An aspartate in a loop of the target, an SH3b domain-containing protein, lay where all three CDRs of the starting nanobody converged. Beside it ran a largely hydrophobic strand with backbone groups available for pairing.

Target: MSLLAVLASGAQAVDYRSTARHGVIVYDAPADTASKRFILSANIPLEMLSEQGDWIRVRDRDGTLSWIKKSDVVARRYVQVSRMSAVHQAANKSSATIYKVERNVLLELLDSAGSGWLKVKHRDGPIGFIRIEDVWGA

Starting nanobody: QLQLVESGGGLVQAGGSMRLSCAASGSSDFPFTGWHRQAPGKQRELVAAINDEIIHEDDSVKGRFTISRDNTKNTVYLQMNSLKVEDTAVYYCARSRRLFDPPKYWGQGTQVTVSS

A model of the two together, with the target as the first chain:
């Protein structure tokens, strides 16, 4: 038995990107002639699984696999709120809540704050901290 | 040109409940609806605010006041429970662009009086 194969401790960090603009199309296969599955808004987080030429295989929040053009994603990170959640002044549960955000709201991911907290920014609100378990895309 | 009309104020006994309404007409780039209050001799203060994505309720009223909206009626509500005499104030509906920005548009205000 290989010790390395059993440990699986080298799990790769999940690689996320966001859609570059409104109206981005995802496809069934890595070709312009493939069936179009969805049209996405800007800043939607997607898990990058693999690359094939100008195409990226991605997984969305619902676990659906599809293909997107490499030019249609950007490295700027967003997370999507899974349920109405609090954004706090500091990275701990006892800190004051600045505001709550609705399910499906997109927040710019500014930094990992450790211990299950993310530093985030809503366009219309101040920077704050949200629990990683309350979002998808990190 | 945005117009804001508050309703629902009046006299209520301490411990009671009251619901304020803010109906908006016209269009605007000012998506936050805020409820502010001004007690006699005090500065106007933000009590709660809401847009499509964010809800804010000030710590002084958290757990007692709930802000909500009805998208089909372009109306925002402030449900006030467990009212205290110190909640007595003129309550104003207001619109701003971002949470905590100074409001651009104000309603006329509605008096809430909490008696002991």
């Amino acid at each position: 038995m290989s010790l390395l194969a059993v440990l699986a401790s080298g799990a790769q960090a999940v690689d996320y990107r966001s859609t570059a603009r409104h109206g981005v199309i995802v496809y069934d296969a890595p070709a312009d002639t493939a069936s179009k599955r969805f049209i996405l808004s800007a800043n939607i987080p997607l898990e990058m699984l693999s690359e094939q030429g100008d195409w990226i295989r991605v997984r969305d929040r619902d676990g659906t696999l599809s293909w997107i053009k490499k030019s249609d994603v950007v490295a700027r990170r967003y997370v999507q709120v899974s349920r109405m959640s609090a954004v706090h002044q500091a990275a701990n549960k006892s800190s004051a809540t600045i505001y709550k955000v609705e399910r499906n709201v997109l927040l710019e991911l500014l930094d990992s704050a450790g211990s299950g907290w993310l530093k985030v920014k809503h366009r219309d609100g101040p920077i704050g901290f949200i629990r990683i378990e309350d979002v998808w895309g990190a | 040109q945005l117009q804001l009309v508050e309703s629902g104020g009046g006299l209520v006994q301490a411990g009671g409940s009251m619901r304020l309404s803010c109906a908006a007409s016209g269009s605007s780039d000012f998506p936050f609806t805020g409820w502010h209050r001004q007690a006699p001799g005090k500065q106007r203060e933000l009590v709660a605010a809401i847009n499509d994505e964010i809800i804010h309720e000030d710590d002084s009223v958290k757990g007692r006041f709930t802000i909500s909206r009805d998208n089909t009626k372009n109306t925002v509500y402030l449900q006030m429970n467990s009212l205290k005499v110190e909640d007595t104030a003129v309550y104003y509906c207001a619109r701003s662009r971002r949470l905590f920005d100074p409001p651009k548009y104000w309603g006329q205000g509605t008096q809430v009086t909490v008696s002991s």

All structures and all gains or losses in binding were computed, and none was checked by experiment. Numbering is sequential along each chain and follows no antibody scheme.

That aspartate, target D124, was surrounded by binder F32, I54, R98 and L99, while binder residues 53 to 56 ran along target I98 to E102. Each round made one replacement in the reference, the best design up to that point.

## Round 1: I54L

I54L in CDR2 ranked about level with the starting design, which remained the reference. Leucine kept isoleucine's contacts with target Y99, H122 and D124 and also reached V101, while binder N51 gained a hydrogen bond to D124. Neither addition brought a clear benefit.

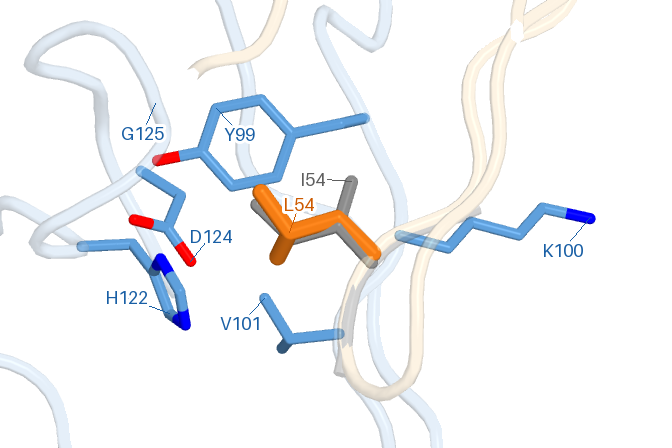
I54L is shown with the old side chain in gray, the new one in orange, and target residues including Y99, V101, H122 and D124 in blue. Throughout, dashed lines are the polar contacts of just the one model drawn; the text counts only contacts that most of the models share.

## Round 2: R98I

With R98I in CDR3, predicted binding was essentially unchanged, and the reference stood. Isoleucine rested against target D124 as arginine had, and the hydrogen bond from binder N51 appeared again. A positive charge here seemed dispensable despite the neighboring aspartate.

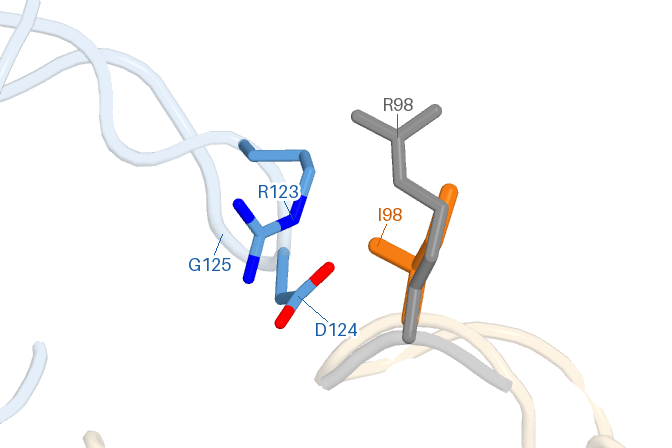
R98I is shown beside target R123, D124 and G125.

## Round 3: N51H

N51H in CDR2 scored far below the reference and was dropped. Asparagine had only grazed target D124, and the variant could not be placed reliably on the target. The larger ring may have lacked room beside the loop.

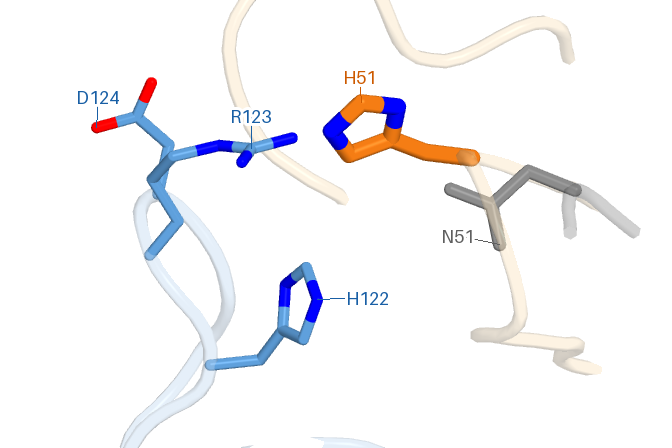
N51H appears with target H122, R123 and D124.

## Round 4: R98N

Predicted binding was weaker with R98N, so arginine stayed. Its contact with target D124 gave way to an uncertain binding arrangement. Since isoleucine had been tolerated, the position probably needed nonpolar surface, which arginine's long stem supplies and the short, polar asparagine largely lacks.

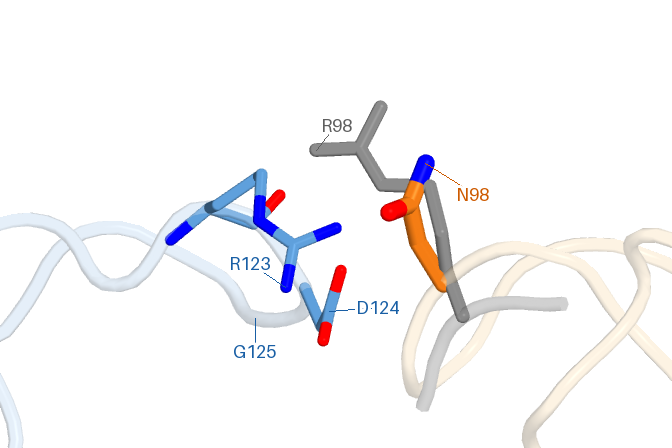
Target R123, D124 and G125 are drawn around R98N.

## Round 5: I54W

The modelled interface deteriorated sharply with I54W, which was not kept. Isoleucine had fitted among target Y99, H122 and D124, whereas tryptophan yielded no dependable complex. The indole was plausibly too bulky for a space that accepted leucine.

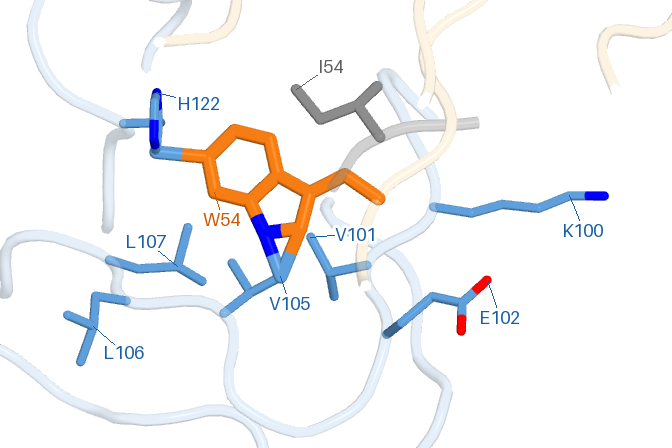
I54W is shown with nearby target residues, including V101, E102, V105 and H122.

## Round 6: I54E

I54E ranked far lower than the reference and was discarded. Its binding geometry was unresolved, but glutamate in isoleucine's place would have put a partly buried negative charge against target Y99 and next to D124, a likely penalty.

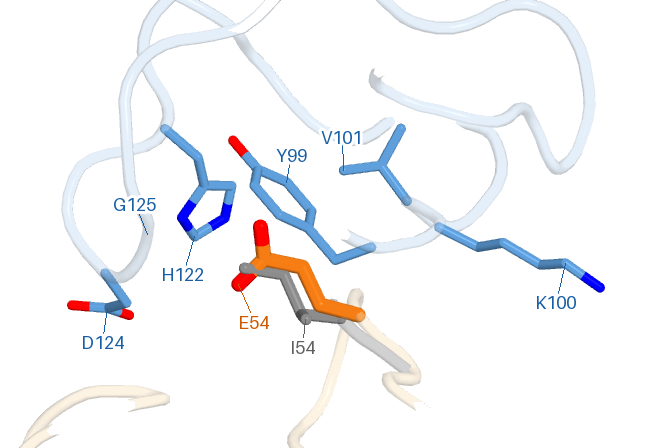
I54E is laid onto the earlier design's pose near target Y99, V101, H122 and D124.

## Round 7: N51Q

N51Q made predicted binding much weaker, leaving the reference unchanged. No trustworthy model showed what became of asparagine's light contact with target D124. Glutamine keeps the amide and adds only a methylene, which suggested a tight limit on length.

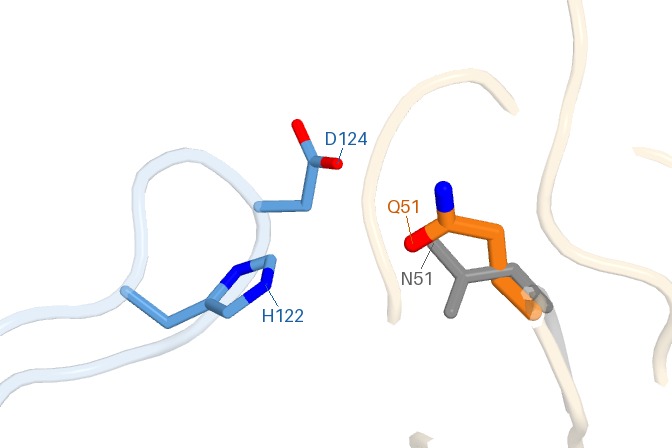
N51Q is overlaid on the earlier design's pose beside target H122 and D124.

## Round 8: I54Y

The I54Y variant scored far below the reference and was set aside. Isoleucine's fit against target Y99, H122 and D124 was replaced by no settled arrangement. Together with tryptophan, tyrosine suggested that this space could not take a large aromatic ring.

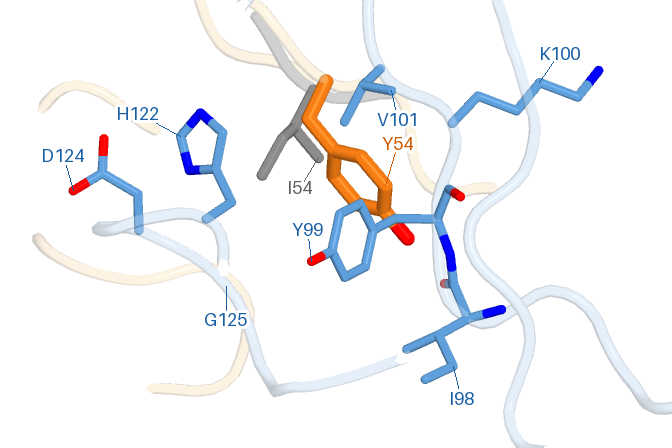
I54Y is superimposed on the earlier design's pose among target residues including Y99, H122 and D124.

## Round 9: F32K

F32K in CDR1 ranked far lower, and phenylalanine was retained. The ring had lain against target D124, while the lysine variant had no reliable placement. Although lysine could in principle pair with aspartate, the ring's packing, or its support of the binder's loops, apparently mattered more.

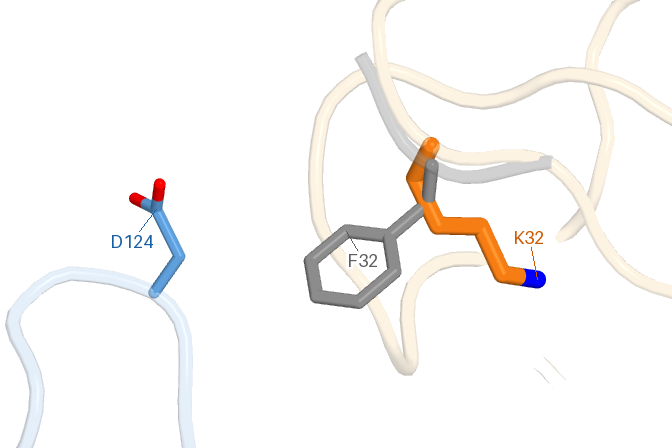
F32K is shown with target D124.

## Round 10: E53I

With E53I in CDR2, the modelled interface deteriorated severely, and the reference held. Glutamate had made a main-chain hydrogen bond with target E102, touched V105 and H122, and hydrogen-bonded to H122, although its charge lay close to that of D124. The variant's contacts could not be established. Branching next to the backbone may have disturbed the pairing with E102.

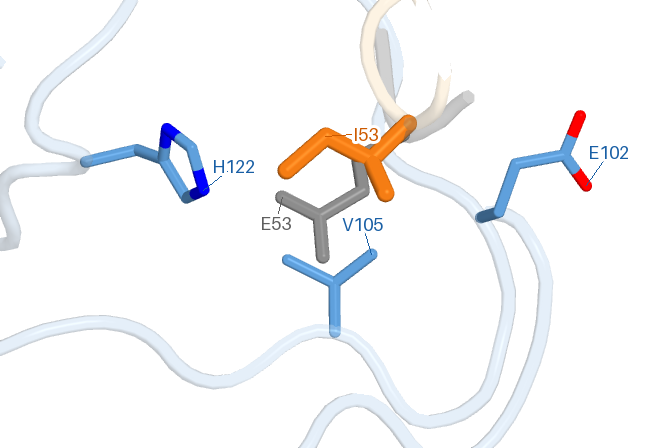
E53I appears beside target E102, V105 and H122.

## Round 11: N51Y

Predicted binding was far weaker with N51Y, which was rejected. Asparagine had sat at the edge of target D124, and tyrosine left the complex poorly defined. As with histidine and glutamine, crowding was the simplest interpretation.

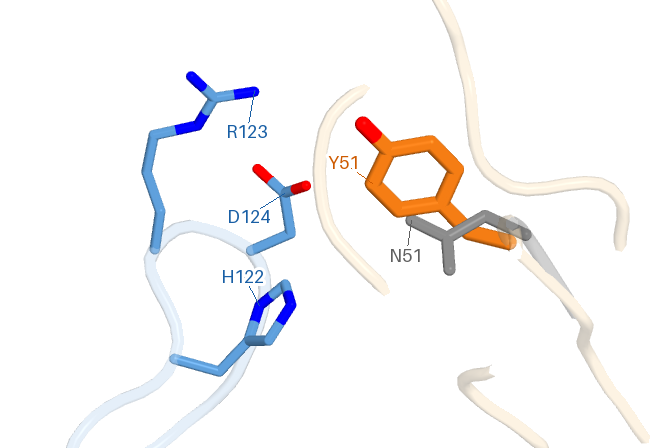
N51Y is laid onto the earlier design's pose next to target H122, R123 and D124.

## Round 12: P31K

P31K in CDR1 scored above the starting design and became the reference. Neither proline nor lysine made a persistent contact with the target. Binder N51 gained its hydrogen bond to target D124, but that bond had also appeared in rounds 1 and 2 without benefit, so the contacts did not explain the gain.

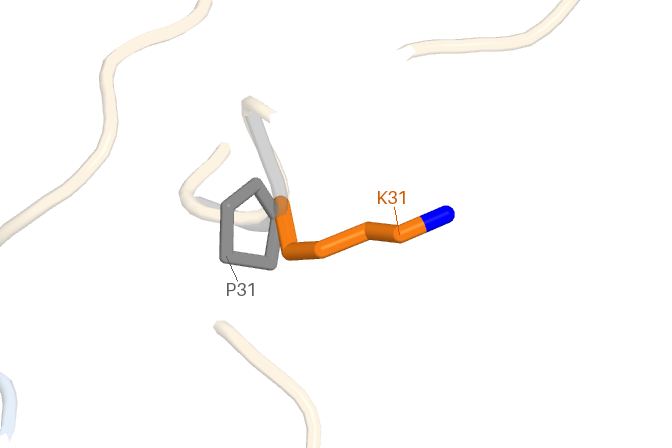
P31K is shown with no target residue near enough to be drawn.

## Round 13: E53M

E53M ranked lower than the new reference and was not carried forward. Methionine preserved the main-chain bond with target E102 and the packing against V105 and H122. It removed the like charge near D124, but lost the hydrogen bond to H122 and a salt bridge that glutamate made with target R123 in this reference. Those losses may have outweighed the relief.

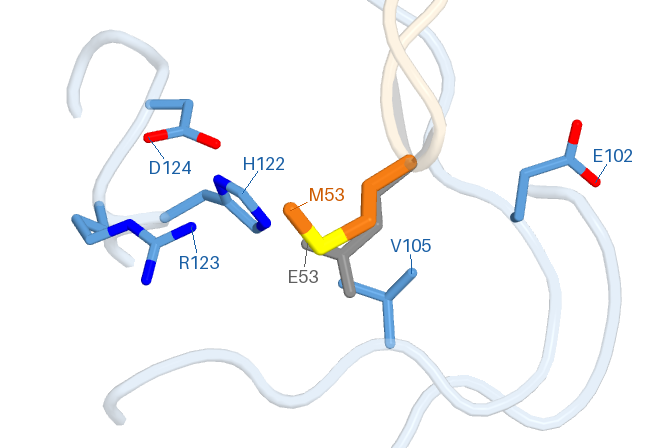
E53M is drawn with target E102, V105, H122, R123 and D124.

## Round 14: E53A

The modelled interface improved with E53A, which joined P31K in the reference. Alanine kept the contacts methionine had kept, with target E102, V105 and H122, and shed the same polar interactions and repulsion. Elsewhere, binder I55 regained a contact with target M84 seen in the starting design, and binder D52 came close to the similarly charged D124.

Removing the charge could not be the whole explanation, because methionine and isoleucine had done that too. Alanine's small size probably let CDR2 settle more comfortably against the target.

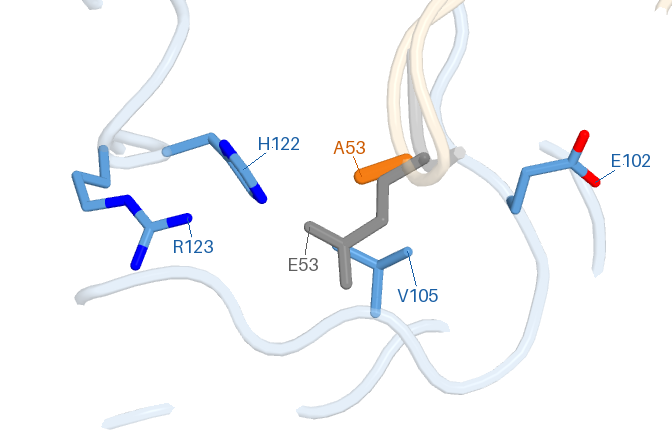
E53A is drawn with target E102, V105, H122 and R123.

## Round 15: A53G

A53G scored far below the reference, so alanine stayed. Glycine held the main-chain bond with target E102 but no longer touched V105 or H122. Binder N51 and I54 lost their contacts with target D124, and binder D52 no longer lay near it. Meanwhile, binder I55 gained packing against target K100 and E102, and binder E57 formed a salt bridge with K100.

The pattern suggested that CDR2 had shifted away from the target loop and toward the strand. Alanine's methyl group may have both anchored this segment and limited its flexibility.

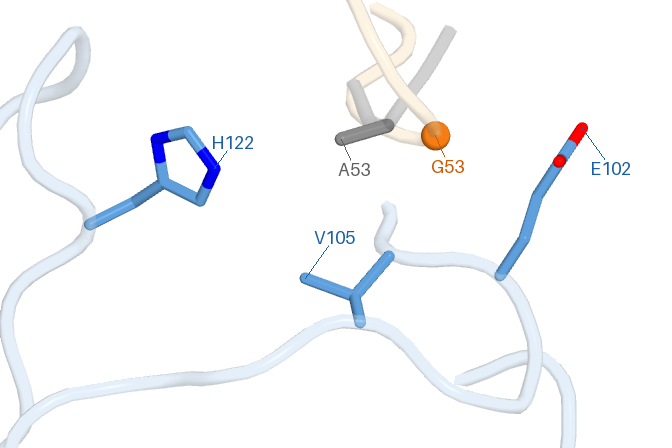
Target E102, V105 and H122 are shown around A53G.

## Round 16: R97F

R97F in CDR3 weakened predicted binding and was not adopted. Arginine had only brushed target D124, and phenylalanine made no lasting target contact. So small a contact change explained little, although a longer-range attraction to the aspartate may have been lost.

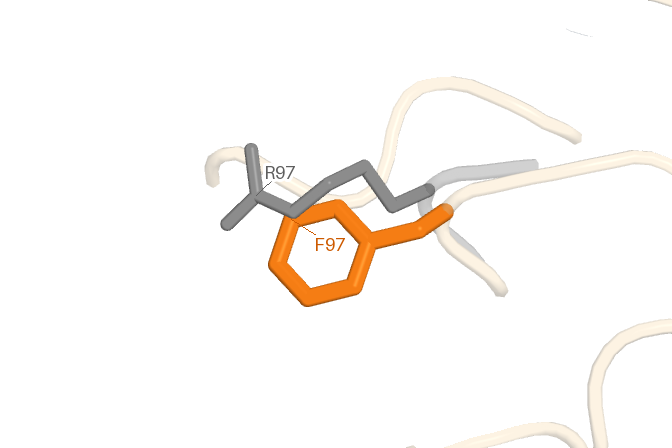
R97F is shown without target residues, none being close enough to draw.

## The resulting design

The best design overall was P31K/E53A, which ranked far higher than the start and had a confidently predicted interface.

Final nanobody: QLQLVESGGGLVQAGGSMRLSCAASGSSDFKFTGWHRQAPGKQRELVAAINDAIIHEDDSVKGRFTISRDNTKNTVYLQMNSLKVEDTAVYYCARSRRLFDPPKYWGQGTQVTVSS

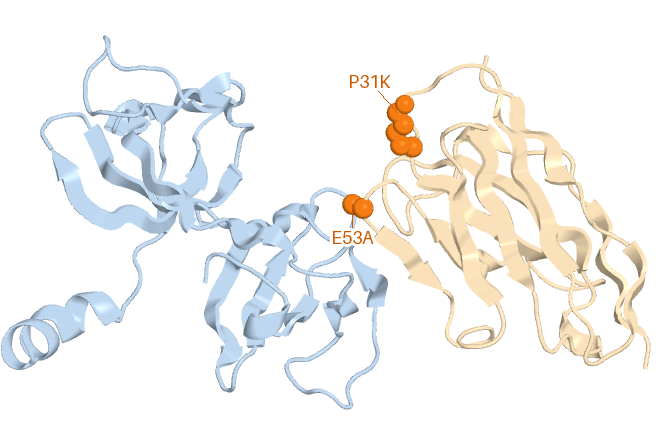
The whole final complex is shown with the target in pale blue, the binder in pale orange and the P31K/E53A side chains as orange spheres.

## What the target favored

The predictions favored a binder that paired with the target's backbone on both sides of the site. In CDR2, A53, I55 and H56 hydrogen-bonded to the main chain of target E102, K100 and I98, respectively, and framework K62 added a bond to that of T97. In CDR3, R98 and L99 bonded to the main chain of target R123 and D124. Binder L99 and F100 covered target Y99, I98 and P126, although neither was tested by replacement.

Around target D124, the preferred binder side chains were asparagine at 51, alanine at 53, a medium aliphatic residue such as isoleucine or leucine at 54, and arginine or isoleucine at 98. Phenylalanine at 32 and arginine at 97 each outranked the one alternative tried, and lysine at 31 helped without a steady target contact.

The predictions argued against enlarging position 51, placing a large aromatic or an acid at 54, and using lysine at 32, phenylalanine at 97 or asparagine at 98. At 53, they disfavored both the larger hydrophobic residues tried and glycine, favoring just enough side chain to touch target V105 and H122.